# Antibody Fv variants against ribosomal silencing factor RsfS

Target, RsfS from Gammaproteobacteria: MRTEDLLHCTLNDLSDLKAVNVRPIDVRKITPLADYMVIATGNSSRHVRSIAENLITHMKGRMVCPGGIEGDKDDEWVLVDLGDVIVHIMQQRTRDFYNLEKLWAPVYQDQDEEVALA

Starting Fv, with VH and VL each numbered sequentially: VH: QVQLVQSGAEVKKPGASVKVSCKAFGYTFNYVILHWVRQAPGQGLEWVGWIFPVAGNTNYAQKFQGRVTMTRDTSISTAYMELSRLRSDDTAVYYCARPPEDKISFGIWGQGTMVTVSS VL: DIQMTQSPSSVSASVGDRVTIACRASESVYDYLNWYQQRPGKAPQLLIYAASKLASGVPSRFSGSGSGTDFTLTINSLQPEDFATYYCQQMSMDGSTFGGGTKLEIK

All structures and binding effects here are computed, not measured, and may be mistaken.

## Step 1. VH p.Phe52Ile

With VH p.Phe52Ile installed, the Fv is predicted to be an inferior binder. Phe52 in CDR-H2 rests against target Leu103 and Trp104, whereas the isoleucine variant has no reliable pose. A branched side chain may cover this hydrophobic patch less well than a ring. The parent sequence stays.

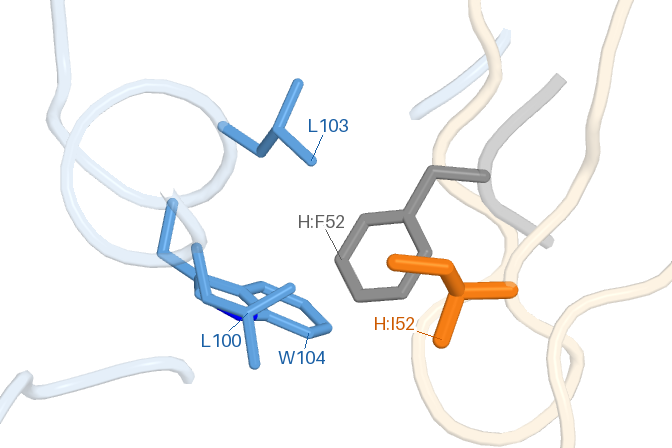
VH p.Phe52Ile, with the old side chain gray, the new one orange, and target Leu100, Leu103 and Trp104 blue. Each close-up shows one of several predicted models, with close polar atoms joined by dashes; the description keeps to bonds found in a majority of the models.

## Step 2. VH p.Thr28Ala and VL p.Tyr32Leu

The computed outcome of VH p.Thr28Ala with VL p.Tyr32Leu is a loss of target engagement. Thr28 in CDR-H1 hydrogen-bonds to target Glu70, and Tyr32 in CDR-L1 lies against target Arg93 and Phe97. The variant, lacking that hydroxyl and that ring, cannot be placed confidently. Either swap could be responsible, and neither is kept.

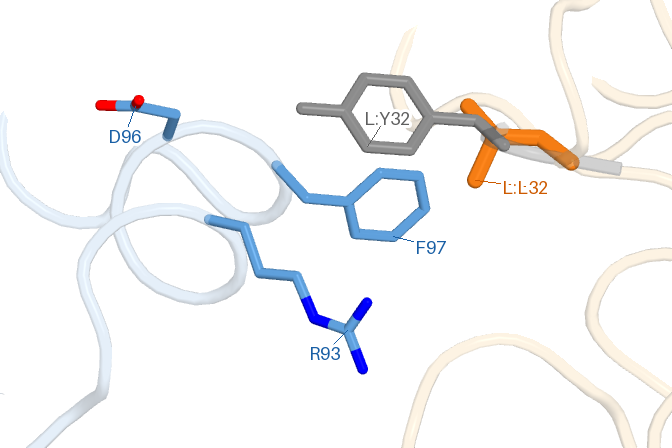
VL p.Tyr32Leu beside target Arg93, Asp96 and Phe97.

## Step 3. VH p.Lys103Pro

Should VH p.Lys103Pro be adopted, the target is expected to be held more weakly. Lys103 in CDR-H3 contacts target Thr94 and Tyr98. Proline restricts the backbone, perhaps awkwardly in this version of the loop, but no dependable pose shows how. The parent sequence stands.

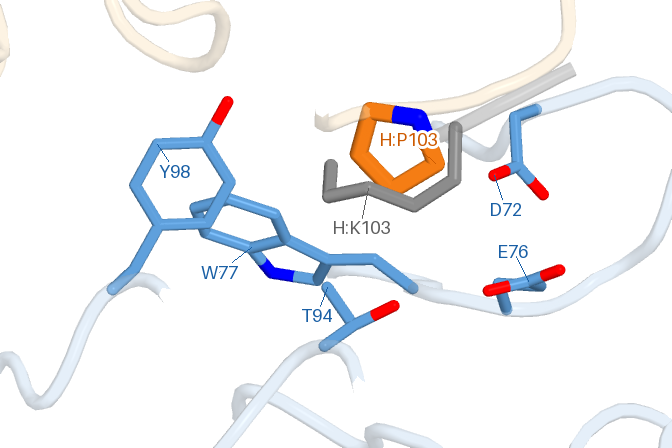
VH p.Lys103Pro near target Asp72, Glu76, Trp77, Thr94 and Tyr98.

## Step 4. VH p.Tyr31Gln and VL p.Ala50Tyr

With VH p.Tyr31Gln and VL p.Ala50Tyr, the modelled grip is looser than before. Tyr31 in CDR-H1 covers target Met37, Leu79, Ile86 and His88, while Ala50 in CDR-L2 only grazes target Arg93. The new contacts are uncertain. Polar glutamine may suit its largely hydrophobic site poorly, or the added tyrosine may crowd the interface. Both are dropped.

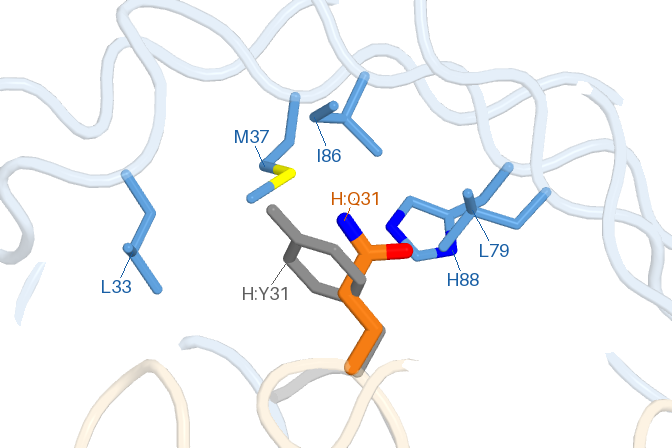
VH p.Tyr31Gln overlaid on the parent's pose, with target Leu33, Met37, Leu79, Ile86 and His88.

## Step 5. VH p.Asp102Asn and VL p.Asp94Ile

Together, VH p.Asp102Asn and VL p.Asp94Ile are predicted to destabilize the complex. Asp102 in CDR-H3 hardly reaches target Glu76, but Asp94 in CDR-L3 forms a salt bridge with target Lys102. Losing that pairing is a plausible cost, though the swaps are not separated and the new pose is unresolved. Neither carries forward.

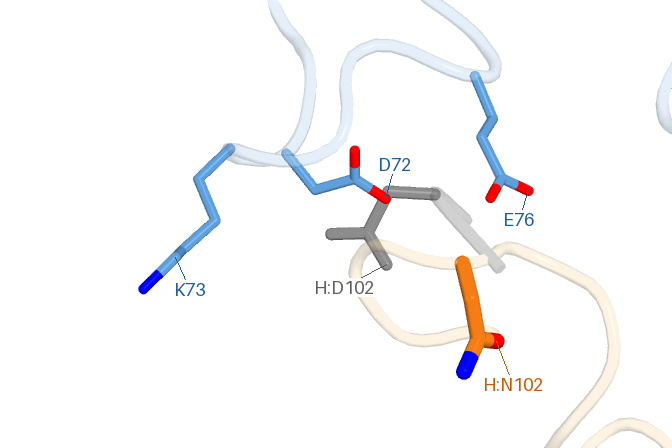
VH p.Asp102Asn near target Asp72, Lys73 and Glu76.

## Step 6. VH p.Phe52Val

Versus the parent sequence, VH p.Phe52Val is predicted to bind worse. Like isoleucine, valine yields no trustworthy pose, and it is probably too short to replace the ring against target Leu103 and Trp104. Phenylalanine stays.

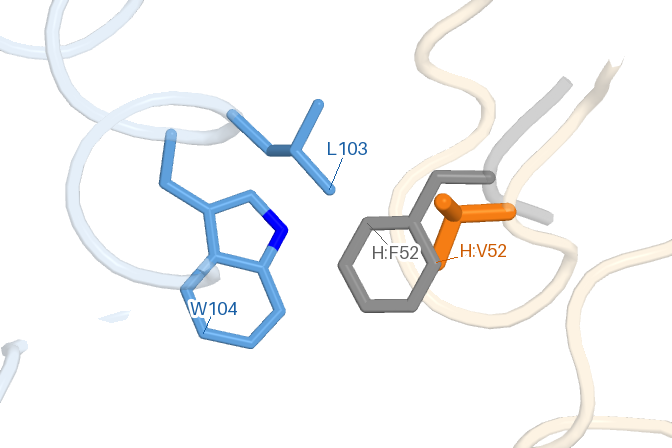
VH p.Phe52Val beside target Leu103 and Trp104.

## Step 7. VH p.Pro100Tyr and VH p.Lys103Pro

With VH p.Pro100Tyr and VH p.Lys103Pro installed, the Fv is predicted to be a far superior binder. In CDR-H3, Pro100 has no stable target contact, and Tyr100 merely brushes target Asp72. Where Lys103 meets target Thr94 and Tyr98, Pro103 nestles against target Asp72, Glu76, Trp77 and Thr94, and its backbone hydrogen-bonds to target Tyr98.

Since Pro103 alone ranks worse in step 3, replacing Pro100 may free the loop to seat it. Tyr100 is untested alone, so the gain belongs to the pair. Both enter the parent sequence.

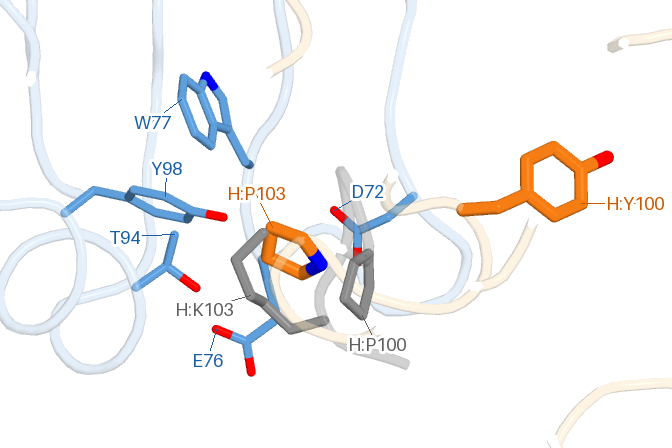
VH p.Pro100Tyr and p.Lys103Pro with target Asp72, Glu76, Trp77, Thr94 and Tyr98.

## Step 8. VH p.Phe52Tyr

The computed outcome of VH p.Phe52Tyr is essentially no change in engagement. The ring keeps target Trp104, leaves Leu103, and meets Trp77, Leu100 and His88, hydrogen-bonding to the last. Meanwhile VH Tyr31 trades target Met37 and His88 for Glu70 and Asp81, and VH Val54 loses its packing against target Thr31. Gains and losses may cancel, and the swap is not kept.

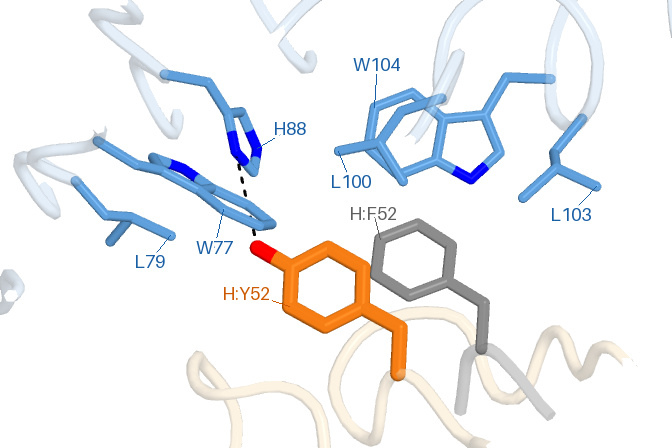
VH p.Phe52Tyr among target Trp77, Leu79, His88, Leu100, Leu103 and Trp104.

## Step 9. VH p.Ile104Tyr

Should VH p.Ile104Tyr be adopted, the target is expected to be held more tightly. Ile104 in CDR-H3 contacts only target Phe97. Tyrosine adds packing against target Glu76, Thr94 and Tyr98, with hydrogen bonds to Glu76 and to both the side chain and backbone of Thr94. A ring with a polar tip seems to suit this mixed surface.

The pose also shifts: VH Asn30 leaves target Leu33, and VH Tyr31 moves from target Met37 and Ile86 to Glu70 and Asp81. The swap joins the parent sequence.

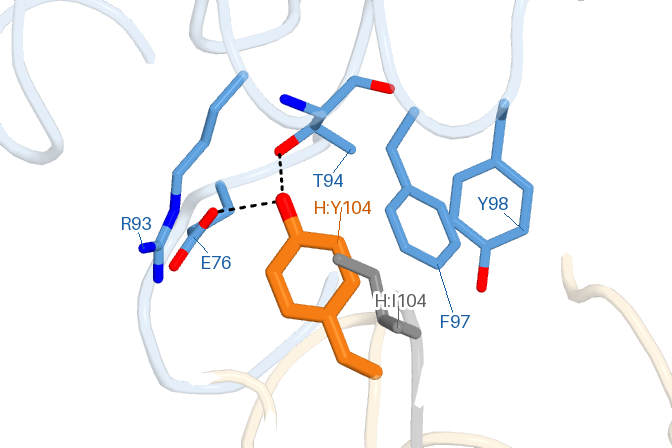
VH p.Ile104Tyr with target Glu76, Arg93, Thr94, Phe97 and Tyr98.

## Step 10. VH p.Tyr104Trp

The VH p.Tyr104Trp variant's modelled grip is far looser than before. Tryptophan lacks the hydroxyl available for bonding to target Glu76 and Thr94, and may be too bulky beside target Phe97. No credible pose emerges to check this. Tyrosine remains.

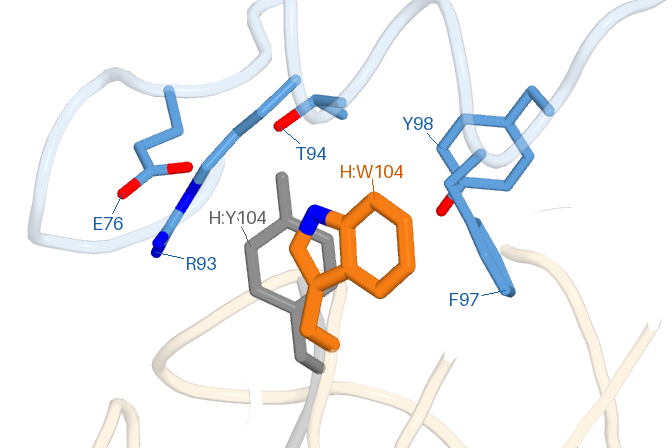
VH p.Tyr104Trp with target Glu76, Arg93, Thr94, Phe97 and Tyr98.

## Step 11. VH p.Ile33Phe

VH p.Ile33Phe is predicted to stabilize the complex. Ile33 in CDR-H1 touches target Trp77 and Tyr98. Phenylalanine keeps both and reaches target Leu100 and Leu103, apparently filling a hydrophobic space more completely. VH Asn30 regains target Leu33, and VH Tyr31 returns from target Glu70 and Asp81 to Met37 and Ile86. This variant becomes the parent sequence.

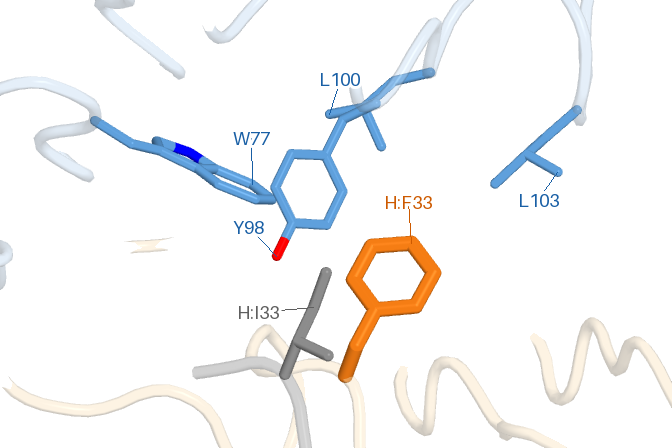
VH p.Ile33Phe among target Trp77, Tyr98, Leu100 and Leu103.

## Step 12. VL p.Asp31Thr

Versus the parent sequence, VL p.Asp31Thr is predicted to bind far worse. Asp31 in CDR-L1 forms a salt bridge with target Arg93, whereas neutral threonine makes no lasting contact. VH Glu101 also loses its salt bridge to target Lys73, and VH Tyr31 and Phe33 shed some packing. New contacts, including those from VH Tyr100 to target Lys73, do not compensate, suggesting that the charge pairs matter. Aspartate stays.

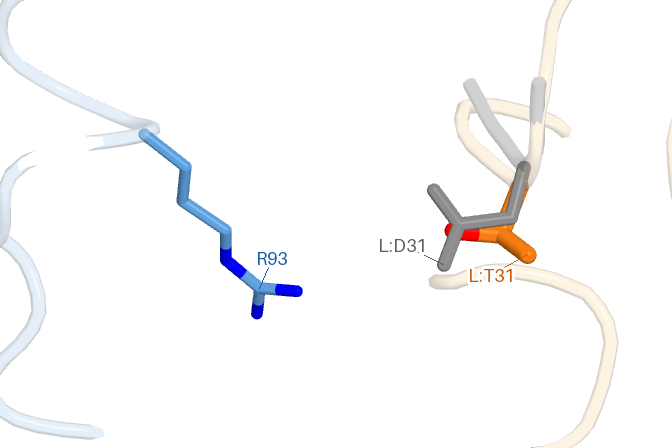
VL p.Asp31Thr beside target Arg93.

## Step 13. VH p.Tyr27His and VH p.Thr28Ser

With VH p.Tyr27His and VH p.Thr28Ser installed, the Fv is predicted to be a roughly equivalent binder. In CDR-H1, His27 leans on target Glu70, which Tyr27 only skims. Ser28 keeps threonine's side-chain hydrogen bond to that glutamate but loses the backbone one.

Elsewhere, VH Ala55 gains target Trp104, VH Pro103 loses packing against target Tyr98, and VH Asp102 nears the like-charged target Glu76. These changes appear to balance, and the parent sequence is retained.

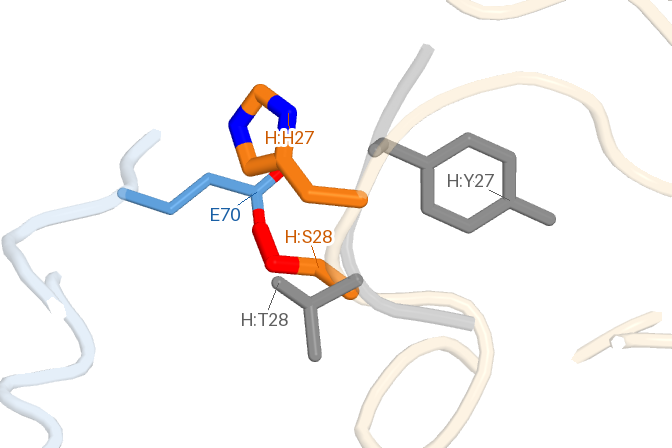
VH p.Tyr27His and p.Thr28Ser beside target Glu70.

## Step 14. VH p.Tyr104Arg

The computed outcome of VH p.Tyr104Arg is a loss of engagement. Arginine keeps target Phe97 and forms a salt bridge with Glu76, but gives up tyrosine's hydrogen bonds to target Thr94. It also puts a positive charge against target Arg93, which loses its contact with VL Tyr32. Repulsion and lost bonds probably outweigh the new bridge. The swap is dropped.

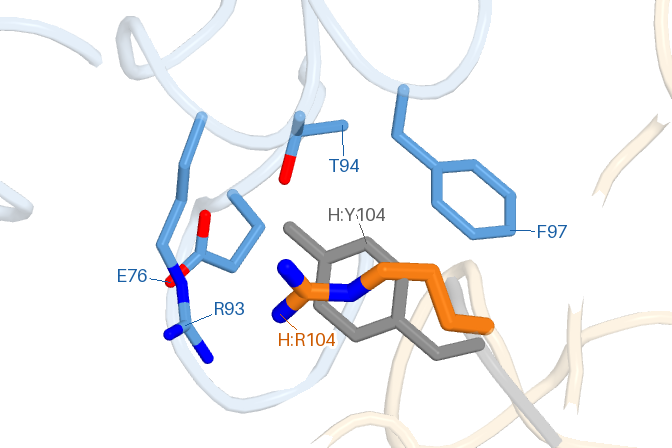
VH p.Tyr104Arg with target Glu76, Arg93, Thr94 and Phe97.

## Step 15. VH p.Tyr31Ile and VL p.Tyr32Leu

With VH p.Tyr31Ile and VL p.Tyr32Leu, the modelled grip is much looser than before. VH Ile31 keeps target Leu79 and Ile86 but exchanges Met37 for Ile69, Glu70 and Asp81. VL Leu32 holds target Phe97 and loses Arg93.

VH Tyr27 and Thr28 gain packing around target Glu70, while VH Asn30, Phe33 and Phe52 lose target Leu33, Leu103 and Leu100, respectively. Poorer hydrophobic coverage may explain the drop, though neither swap can be singled out. Neither is kept.

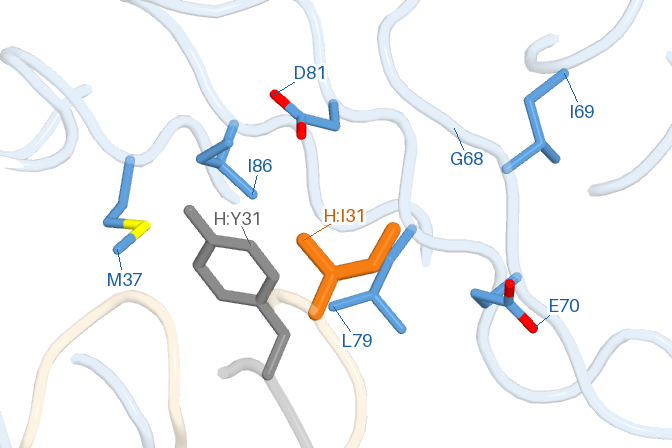
VH p.Tyr31Ile among target Met37, Ile69, Glu70, Leu79, Asp81 and Ile86.

## Final sequence and target preferences

The top-ranked variant carries VH p.Ile33Phe, p.Pro100Tyr, p.Lys103Pro and p.Ile104Tyr, and is predicted to bind far better than the start.

Final Fv: VH: QVQLVQSGAEVKKPGASVKVSCKAFGYTFNYVFLHWVRQAPGQGLEWVGWIFPVAGNTNYAQKFQGRVTMTRDTSISTAYMELSRLRSDDTAVYYCARPYEDPYSFGIWGQGTMVTVSS VL: DIQMTQSPSSVSASVGDRVTIACRASESVYDYLNWYQQRPGKAPQLLIYAASKLASGVPSRFSGSGSGTDFTLTINSLQPEDFATYYCQQMSMDGSTFGGGTKLEIK

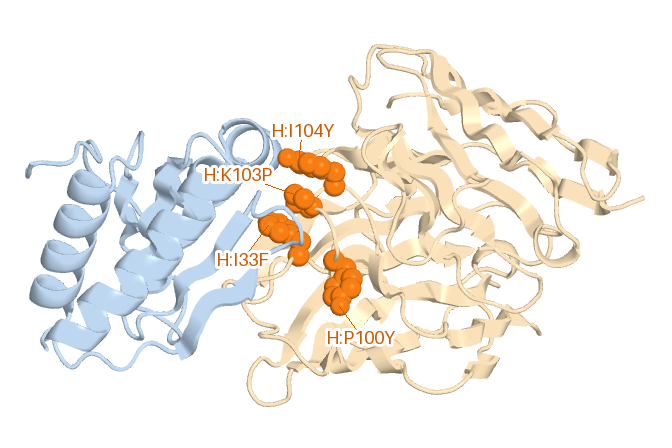
The final complex, with the target pale blue, the binder pale orange, and side chains that differ from the start as orange spheres.

The predictions favor aromatic rings over the target's hydrophobic patch at Trp77, Tyr98, Leu100, Leu103 and Trp104: phenylalanine at VH 33, and phenylalanine or tyrosine at VH 52. In CDR-H3 they favor Pro103 paired with Tyr100, and a Tyr104 that both packs and hydrogen-bonds at target Glu76 and Thr94. They also favor an acidic VL Asp31 opposite target Arg93.

Keeping VH Tyr31 and VL Tyr32 looks prudent, though the evidence comes only from paired swaps, while VH 27 and 28 tolerate histidine and serine together. The predictions disfavor branched aliphatic residues at VH 52, tryptophan or arginine at VH 104, prolines at both VH 100 and 103, and neutral threonine at VL 31.